Editing a nanobody against a Brassicaceae protease inhibitor

Target protease inhibitor: MSSECAGKNSWPELLGTNGDYAASVIERENSRVDAMVILDGTPVTGDFRCDRVRVRVNRNRIVVQVPTTG

Starting nanobody, the first baseline, with both chains numbered sequentially: QVQLVESGGGLVQPGGSLRLSCAASGFTFDDYDLNWYRQVPGQGLEWVTSIDDDGDTFYADSVKGRFTVSRDNPKSTVSLQMNSLKPEDTGVYYCMADRLDYDGEKHWGQGTQVTVSS

A model of the two together, with the target as the first chain:
Amino acid sequence: MSSECAGKNSWPELLGTNGDYAASVIERENSRVDAMVILDGTPVTGDFRCDRVRVRVNRNRIVVQVPTTG
Amino acid sequence: QVQLVESGGGLVQPGGSLRLSCAASGFTFDDYDLNWYRQVPGQGLEWVTSIDDDGDTFYADSVKGRFTVSRDNPKSTVSLQMNSLKPEDTGVYYCMADRLDYDGEKHWGQGTQVTVSS
Repeated sequence: MSSECAGKNSWPELLGTNGDYAASVIERENSRVDAMVILDGTPVTGDFRCDRVRVRVNRNRIVVQVPTTG
Repeated sequence: QVQLVESGGGLVQPGGSLRLSCAASGFTFDDYDLNWYRQVPGQGLEWVTSIDDDGDTFYADSVKGRFTVSRDNPKSTVSLQMNSLKPEDTGVYYCMADRLDYDGEKHWGQGTQVTVSS
């Protein structure tokens, strides 16, 4: 993945944490992004945005994919 | 249009209790997860608790055992019972509605101030 966005753009350390907690950490660490908790496998738009991080979780709200801007 | 309105904040002594409420309109309340966040002075936004559309609850470690989230779908309200309050619970509390199974829709309230001080 190209790293085209200003500021922190990837949070590998949040894998396996609670997704709601993770979203709050992400927005705290990069005030330019909106972090959204979404169930893994949910259809999403195909566009790319530097101001958006999708936090993919399982049904127990645990992060299952490294959150990144996009 | 979508609206979330928090209420129930105030000043309380350490060890006290408060009950926050959030009244929702403009969307199908039953389909949404409901969340409480707080803005702590000098710090960023912190997740507090969530209750999903099936009624399952999730809590930040810092509030487990002290806070209880609940929802009343017929009244389109979510509530937060806060017991054994501590000064570090001070902040502006926001309710937020989203759906895990749908990309892109987050709805925020305006917030209610909670101050825990002697």

All structures and binding effects here are computed rather than measured, and may be mistaken.

Q: The binder's Phe58, in CDR2, packs against target Arg61. Its Leu100, in CDR3, packs against target Val37, Ile38, Val57 and Arg61, with backbone hydrogen bonds to Leu39 and Thr42. Would predicted binding be better or worse after Phe58→Gly/Leu100→Phe?

A: Far worse, with no reliable pose. Glycine removes a packing ring, and phenylalanine may be too bulky for leucine's site, but the two effects cannot be separated.

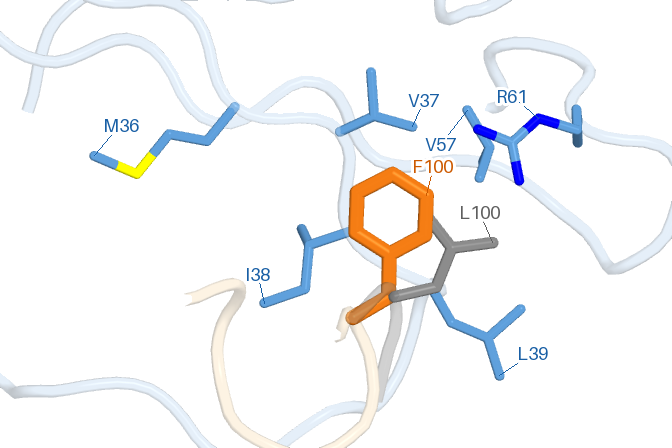
Leu100→Phe overlaid on the earlier pose near target Val37, Ile38, Val57 and Arg61, with the old side chain gray, the new one orange and target residues blue. In every panel, a dashed line is a polar contact in that particular model; a bond that most other predictions lack is treated as absent in the text.

Q: The binder's Asp101, in CDR3, only grazes target Thr42. Is predicted binding enhanced by Asp101→Phe?

A: No, it is greatly diminished, and the complex cannot be modelled with confidence. So faint a contact hardly explains this; perhaps the loop needs a small or polar residue here.

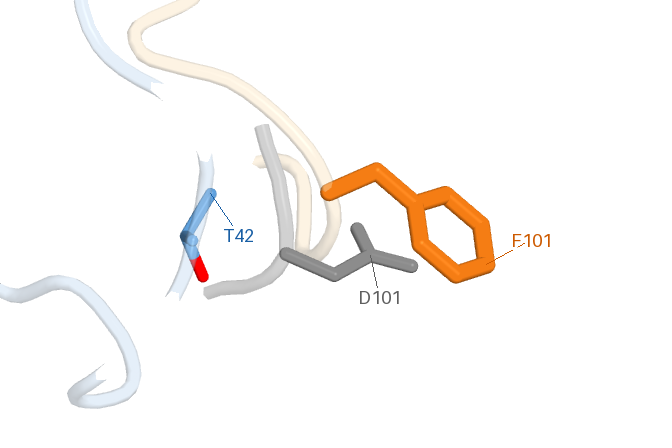
Asp101→Phe overlaid on the earlier pose, beside target Thr42.

Q: The binder's Asp56, in CDR2, has no lasting target contact, and its Tyr102, in CDR3, brushes target Ile38 and Thr42. Does Asp56→Arg/Tyr102→Pro compromise predicted recognition?

A: Yes, severely, leaving no dependable pose. Proline could distort CDR3, or arginine could be repelled by the target's arginines; neither edit is tested alone.

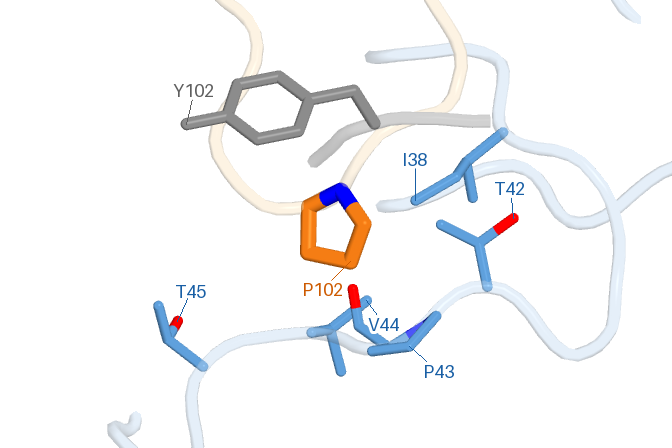
Tyr102→Pro overlaid on the earlier pose, near target Ile38 and Thr42.

Q: The binder's Asp103, in CDR3, packs against target Ile38 and Val44, hydrogen-bonds to the Thr45 backbone and forms a salt bridge with Arg54. Its Asp56 has no steady partner. Is predicted binding preserved in Asp56→Gly/Asp103→Glu?

A: Preserved and improved, so this becomes the baseline. Glu103 keeps those contacts except Ile38, while Gly56 stays clear of the target. The longer acid may reach Arg54 more comfortably, or glycine may ease the CDR2 turn; the credit cannot be assigned.

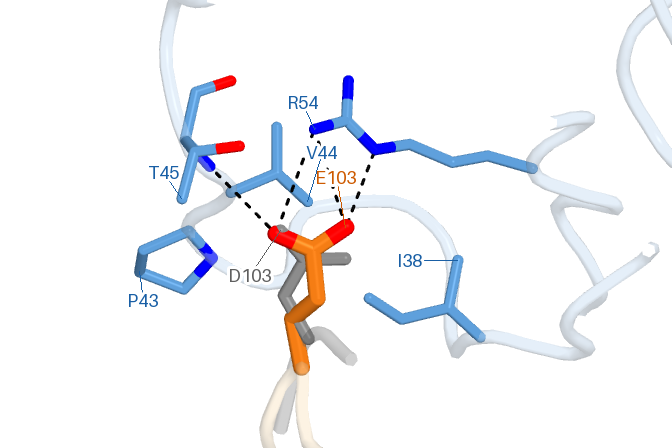
Asp103→Glu with target Ile38, Val44, Thr45 and Arg54.

Q: In this baseline the binder's Phe58 packs against target Asn60 and Arg61, and its Glu105, in CDR3, lightly touches target Met36. Is Phe58→Tyr/Glu105→Arg predicted to help or harm binding?

A: It harms. Tyr58 keeps Arg61 but loses Asn60, and Arg105 finds no stable partner. This trial alone cannot say which change matters.

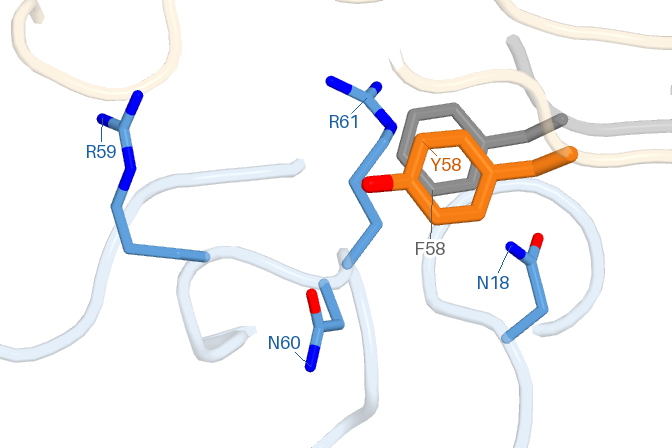
Phe58→Tyr with target Asn18, Arg59, Asn60 and Arg61.

Q: Is predicted binding preserved, improved or reduced by Phe58→Tyr alone, at the binder ring lying against target Asn60 and Arg61?

A: Preserved, and the baseline stands. Tyrosine again packs only against Arg61, suggesting that either ring serves and the Asn60 contact matters little.

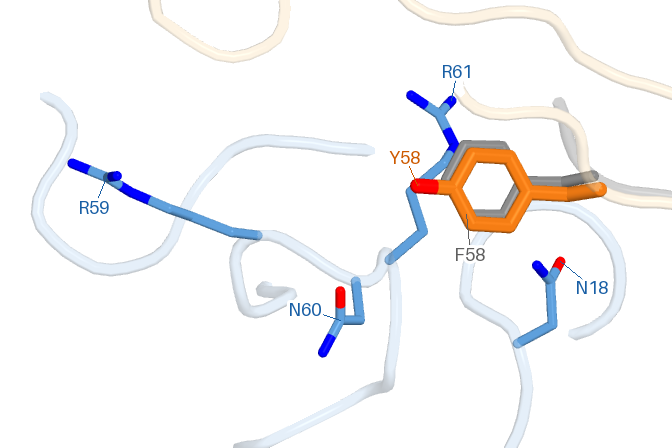
The single edit Phe58→Tyr near target Asn60 and Arg61.

Q: Would the binder be expected to bind better or worse after Glu105→Arg alone, where the glutamate skims target Met36?

A: Worse, which points to this edit as the cause of the pair's decline. Arg105 makes no steady target contact. Losing so light a touch explains little, but the charge reversal might disturb neighboring binder Lys106, which forms salt bridges with target Glu27 and Asp34.

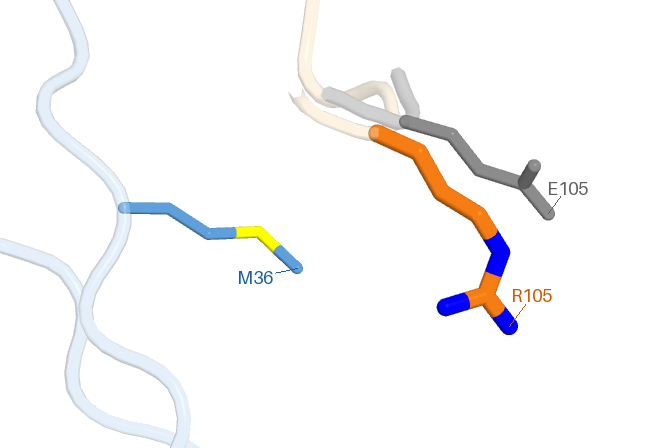
Glu105→Arg beside target Met36.

Q: The binder's Asp98, in CDR3, grazes target Val37, while its Leu100 nestles against target Val37, Ile38, Val57 and Arg61. Is predicted binding enhanced by Asp98→Trp/Leu100→Glu?

A: No, it is sharply diminished, and no credible pose emerges. A charge among largely hydrophobic side chains is probably costly, though the bulky tryptophan could also be responsible.

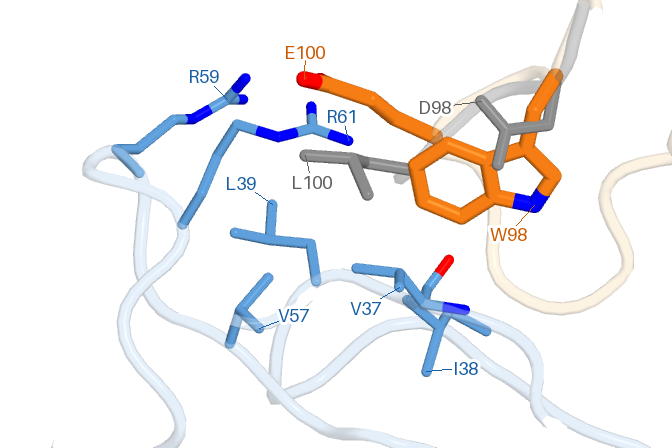
Asp98→Trp/Leu100→Glu overlaid on the earlier pose, near target Val37, Ile38, Val57 and Arg61.

Q: The binder's Ser50, in CDR2, makes glancing contact with target Asp20 and Arg61. Does Ser50→Lys compromise predicted recognition?

A: Yes, it does. Lys50 packs against both and forms a salt bridge with Asp20, but brings its positive charge close to Arg61. Binder Asp52 gains a salt bridge with Arg61, while binder Phe58 loses target Asn60. Repulsion and crowding plausibly outweigh the new ion pairs.

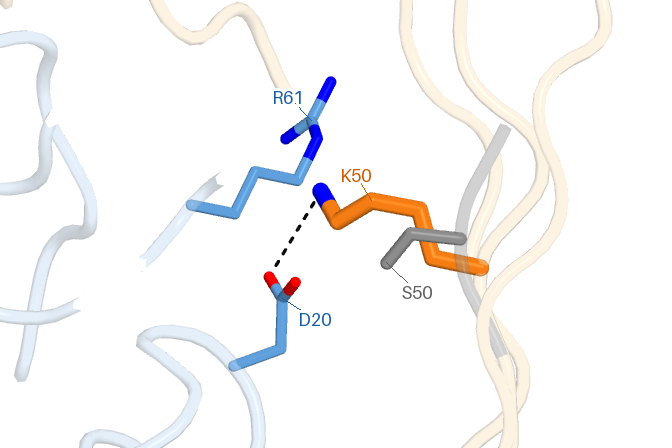
Ser50→Lys with target Asp20 and Arg61.

Q: The binder's Leu100 fills the hydrophobic site by target Val37 and Ile38, and its Glu103 engages target Val44, Thr45 and Arg54. Is predicted binding preserved in Leu100→Arg/Glu103→Asn?

A: No, it is drastically reduced, with no trustworthy pose. Arginine would put a positive charge near target Arg61, and neutral asparagine cannot form a salt bridge with Arg54. Either could contribute.

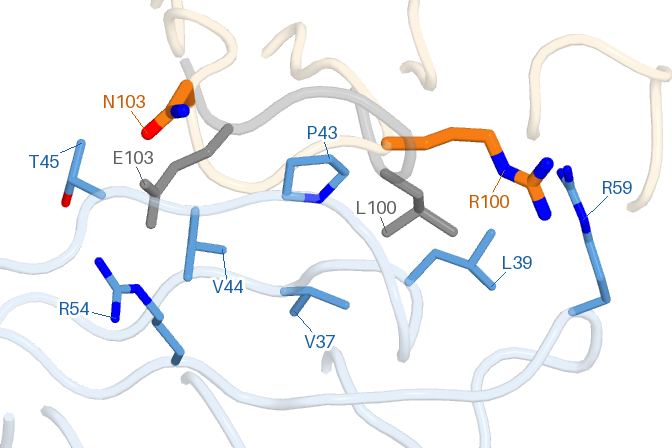
Leu100→Arg/Glu103→Asn overlaid on the earlier pose, near target Val37, Leu39, Val44, Thr45 and Arg54.

Q: The binder's Asn35, at the end of CDR1, brushes target Asp20 and Arg61. Is Asn35→Pro predicted to help or harm binding?

A: Neither, really, so the baseline stays. Pro35 still brushes Asp20, and binder Asp33 gains packing against Arg61. The asparagine apparently contributes little to the interface.

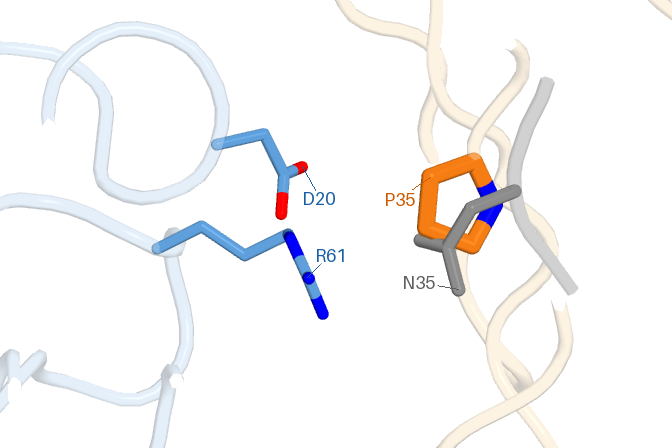
Asn35→Pro with target Asp20 and Arg61.

Q: The binder's Phe58 rests on target Asn60 and Arg61, and its Leu100 on target Val37, Ile38, Val57 and Arg61. Is predicted binding preserved, improved or reduced following Phe58→Asp/Leu100→Phe?

A: Greatly reduced, without a convincing pose. An acid near Arg61 might seem attractive, but as in the first trial, the ring at 58 is lost while 100 grows bulkier, so the cause remains ambiguous.

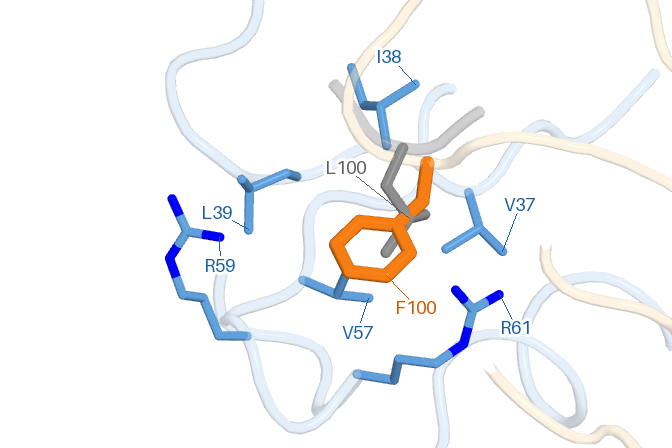
Leu100→Phe with target Val37, Ile38, Leu39, Val57, Arg59 and Arg61.

Q: In the binder's CDR3, Asp101 grazes target Thr42 and Gly104 grazes target Met36. Would predicted binding be better or worse after Asp101→Glu/Gly104→Ser?

A: Worse, although Glu101 gains a salt bridge with target Arg59 and Ser104 keeps the light touch on Met36. The contacts do not explain the decline; the loop's shape may depend on the short aspartate or the flexible glycine.

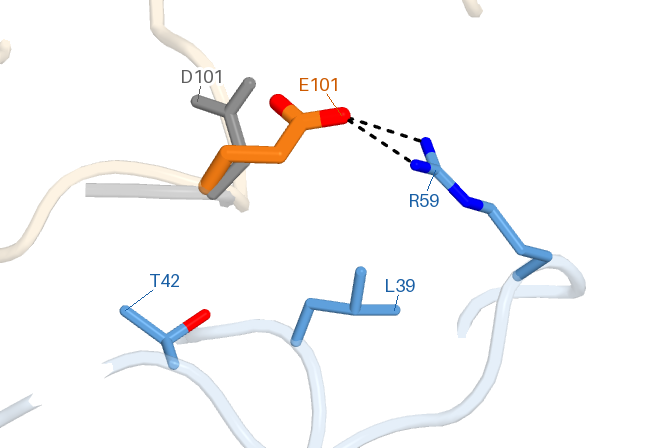
Asp101→Glu with target Leu39, Thr42 and Arg59.

Q: The binder's Ser50 lightly touches target Asp20 and Arg61, and its Phe58 packs against target Asn60 and Arg61. Is predicted binding enhanced by Ser50→Gly/Phe58→Ser?

A: No, diminished. Gly50 has no consistent contact, and Ser58 merely skims target Asn18. Shrinking both side chains probably leaves Arg61 poorly covered, though their shares in the loss are unknown.

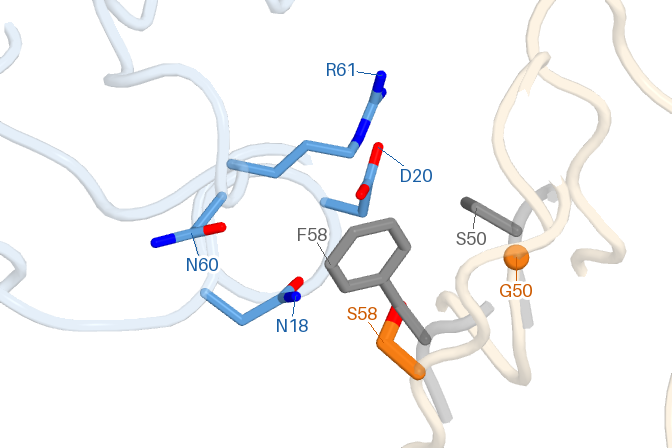
Ser50→Gly/Phe58→Ser with target Asn18, Asp20, Asn60 and Arg61.

Q: The binder's Asp98 sits in faint contact with target Val37. Does Asp98→Asn compromise predicted recognition?

A: No, recognition improves greatly, and this becomes the baseline. Asn98 still only grazes Val37, and binder Leu100 even loses its packing against target Val57 and Arg61, so contacts do not account for the gain. Asparagine keeps aspartate's size without its charge, which may lower the cost of shedding water beside a hydrophobic surface.

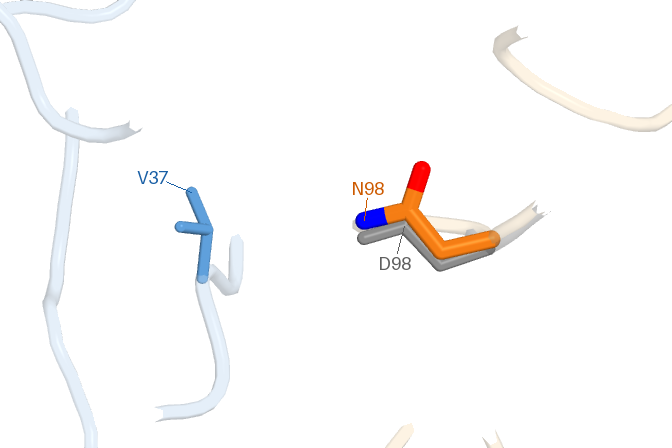
Asp98→Asn beside target Val37.

Q: The binder's Leu100 now packs against target Val37, Ile38 and Leu39, with backbone hydrogen bonds to Leu39 and Thr42. Is predicted binding preserved in Leu100→Ala?

A: No, it is heavily reduced. Ala100 retains both hydrogen bonds but loses the packing. This single edit suggests that backbone pairing is not enough and that leucine's hydrophobic bulk is a major anchor.

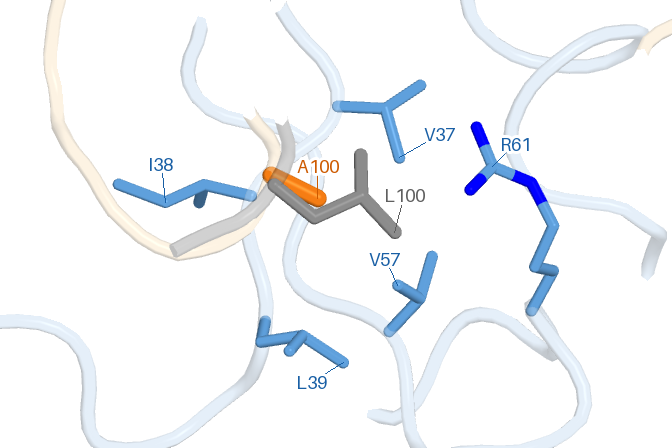
Leu100→Ala with target Val37, Ile38, Leu39, Val57 and Arg61.

The best design carries Asp56→Gly/Asp98→Asn/Asp103→Glu. It is predicted to bind far better than the starting nanobody, with moderate confidence in its modelled interface.

Final sequence: QVQLVESGGGLVQPGGSLRLSCAASGFTFDDYDLNWYRQVPGQGLEWVTSIDDDGGTFYADSVKGRFTVSRDNPKSTVSLQMNSLKPEDTGVYYCMANRLDYEGEKHWGQGTQVTVSS

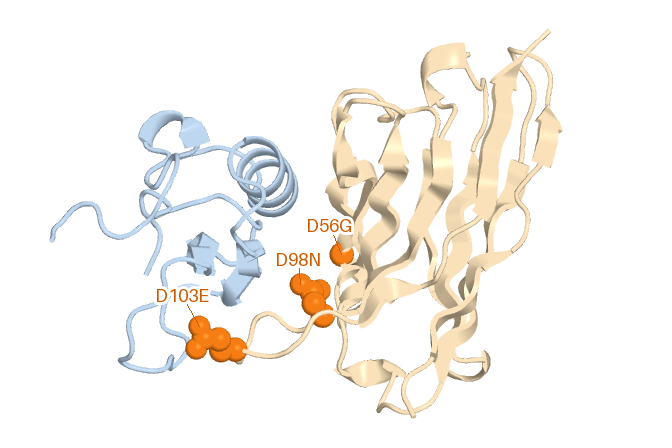
The whole final complex, with the target pale blue, the binder pale orange and side chains that differ from the start as orange spheres.

For this target, the predictions favor a CDR3 that lies along the strand from Asp34 to Leu39. Binder position 100 wants leucine against target Val37, Ile38 and Leu39, and position 98 prefers neutral asparagine to aspartate. An acid at 103, glutamate in the best design, pairs with target Arg54. Around target Arg61, the predictions favor phenylalanine or tyrosine at binder 58 and serine over lysine at 50.

Other modelled contacts are never edited, so their worth is untested: binder Asp33 with target Arg61, Lys106 with target Glu27 and Asp34, framework Trp47 with target Asn18, Asp20 and Tyr21, and the framework Leu45 backbone with target Arg28.

The predictions argue against alanine at binder 100, phenylalanine at 101 and arginine at 105. Aromatic or charged residues at 100, proline at 102 and small residues at 58 are also suspect, though seen only in paired edits. An added salt bridge does not by itself make for better predicted binding.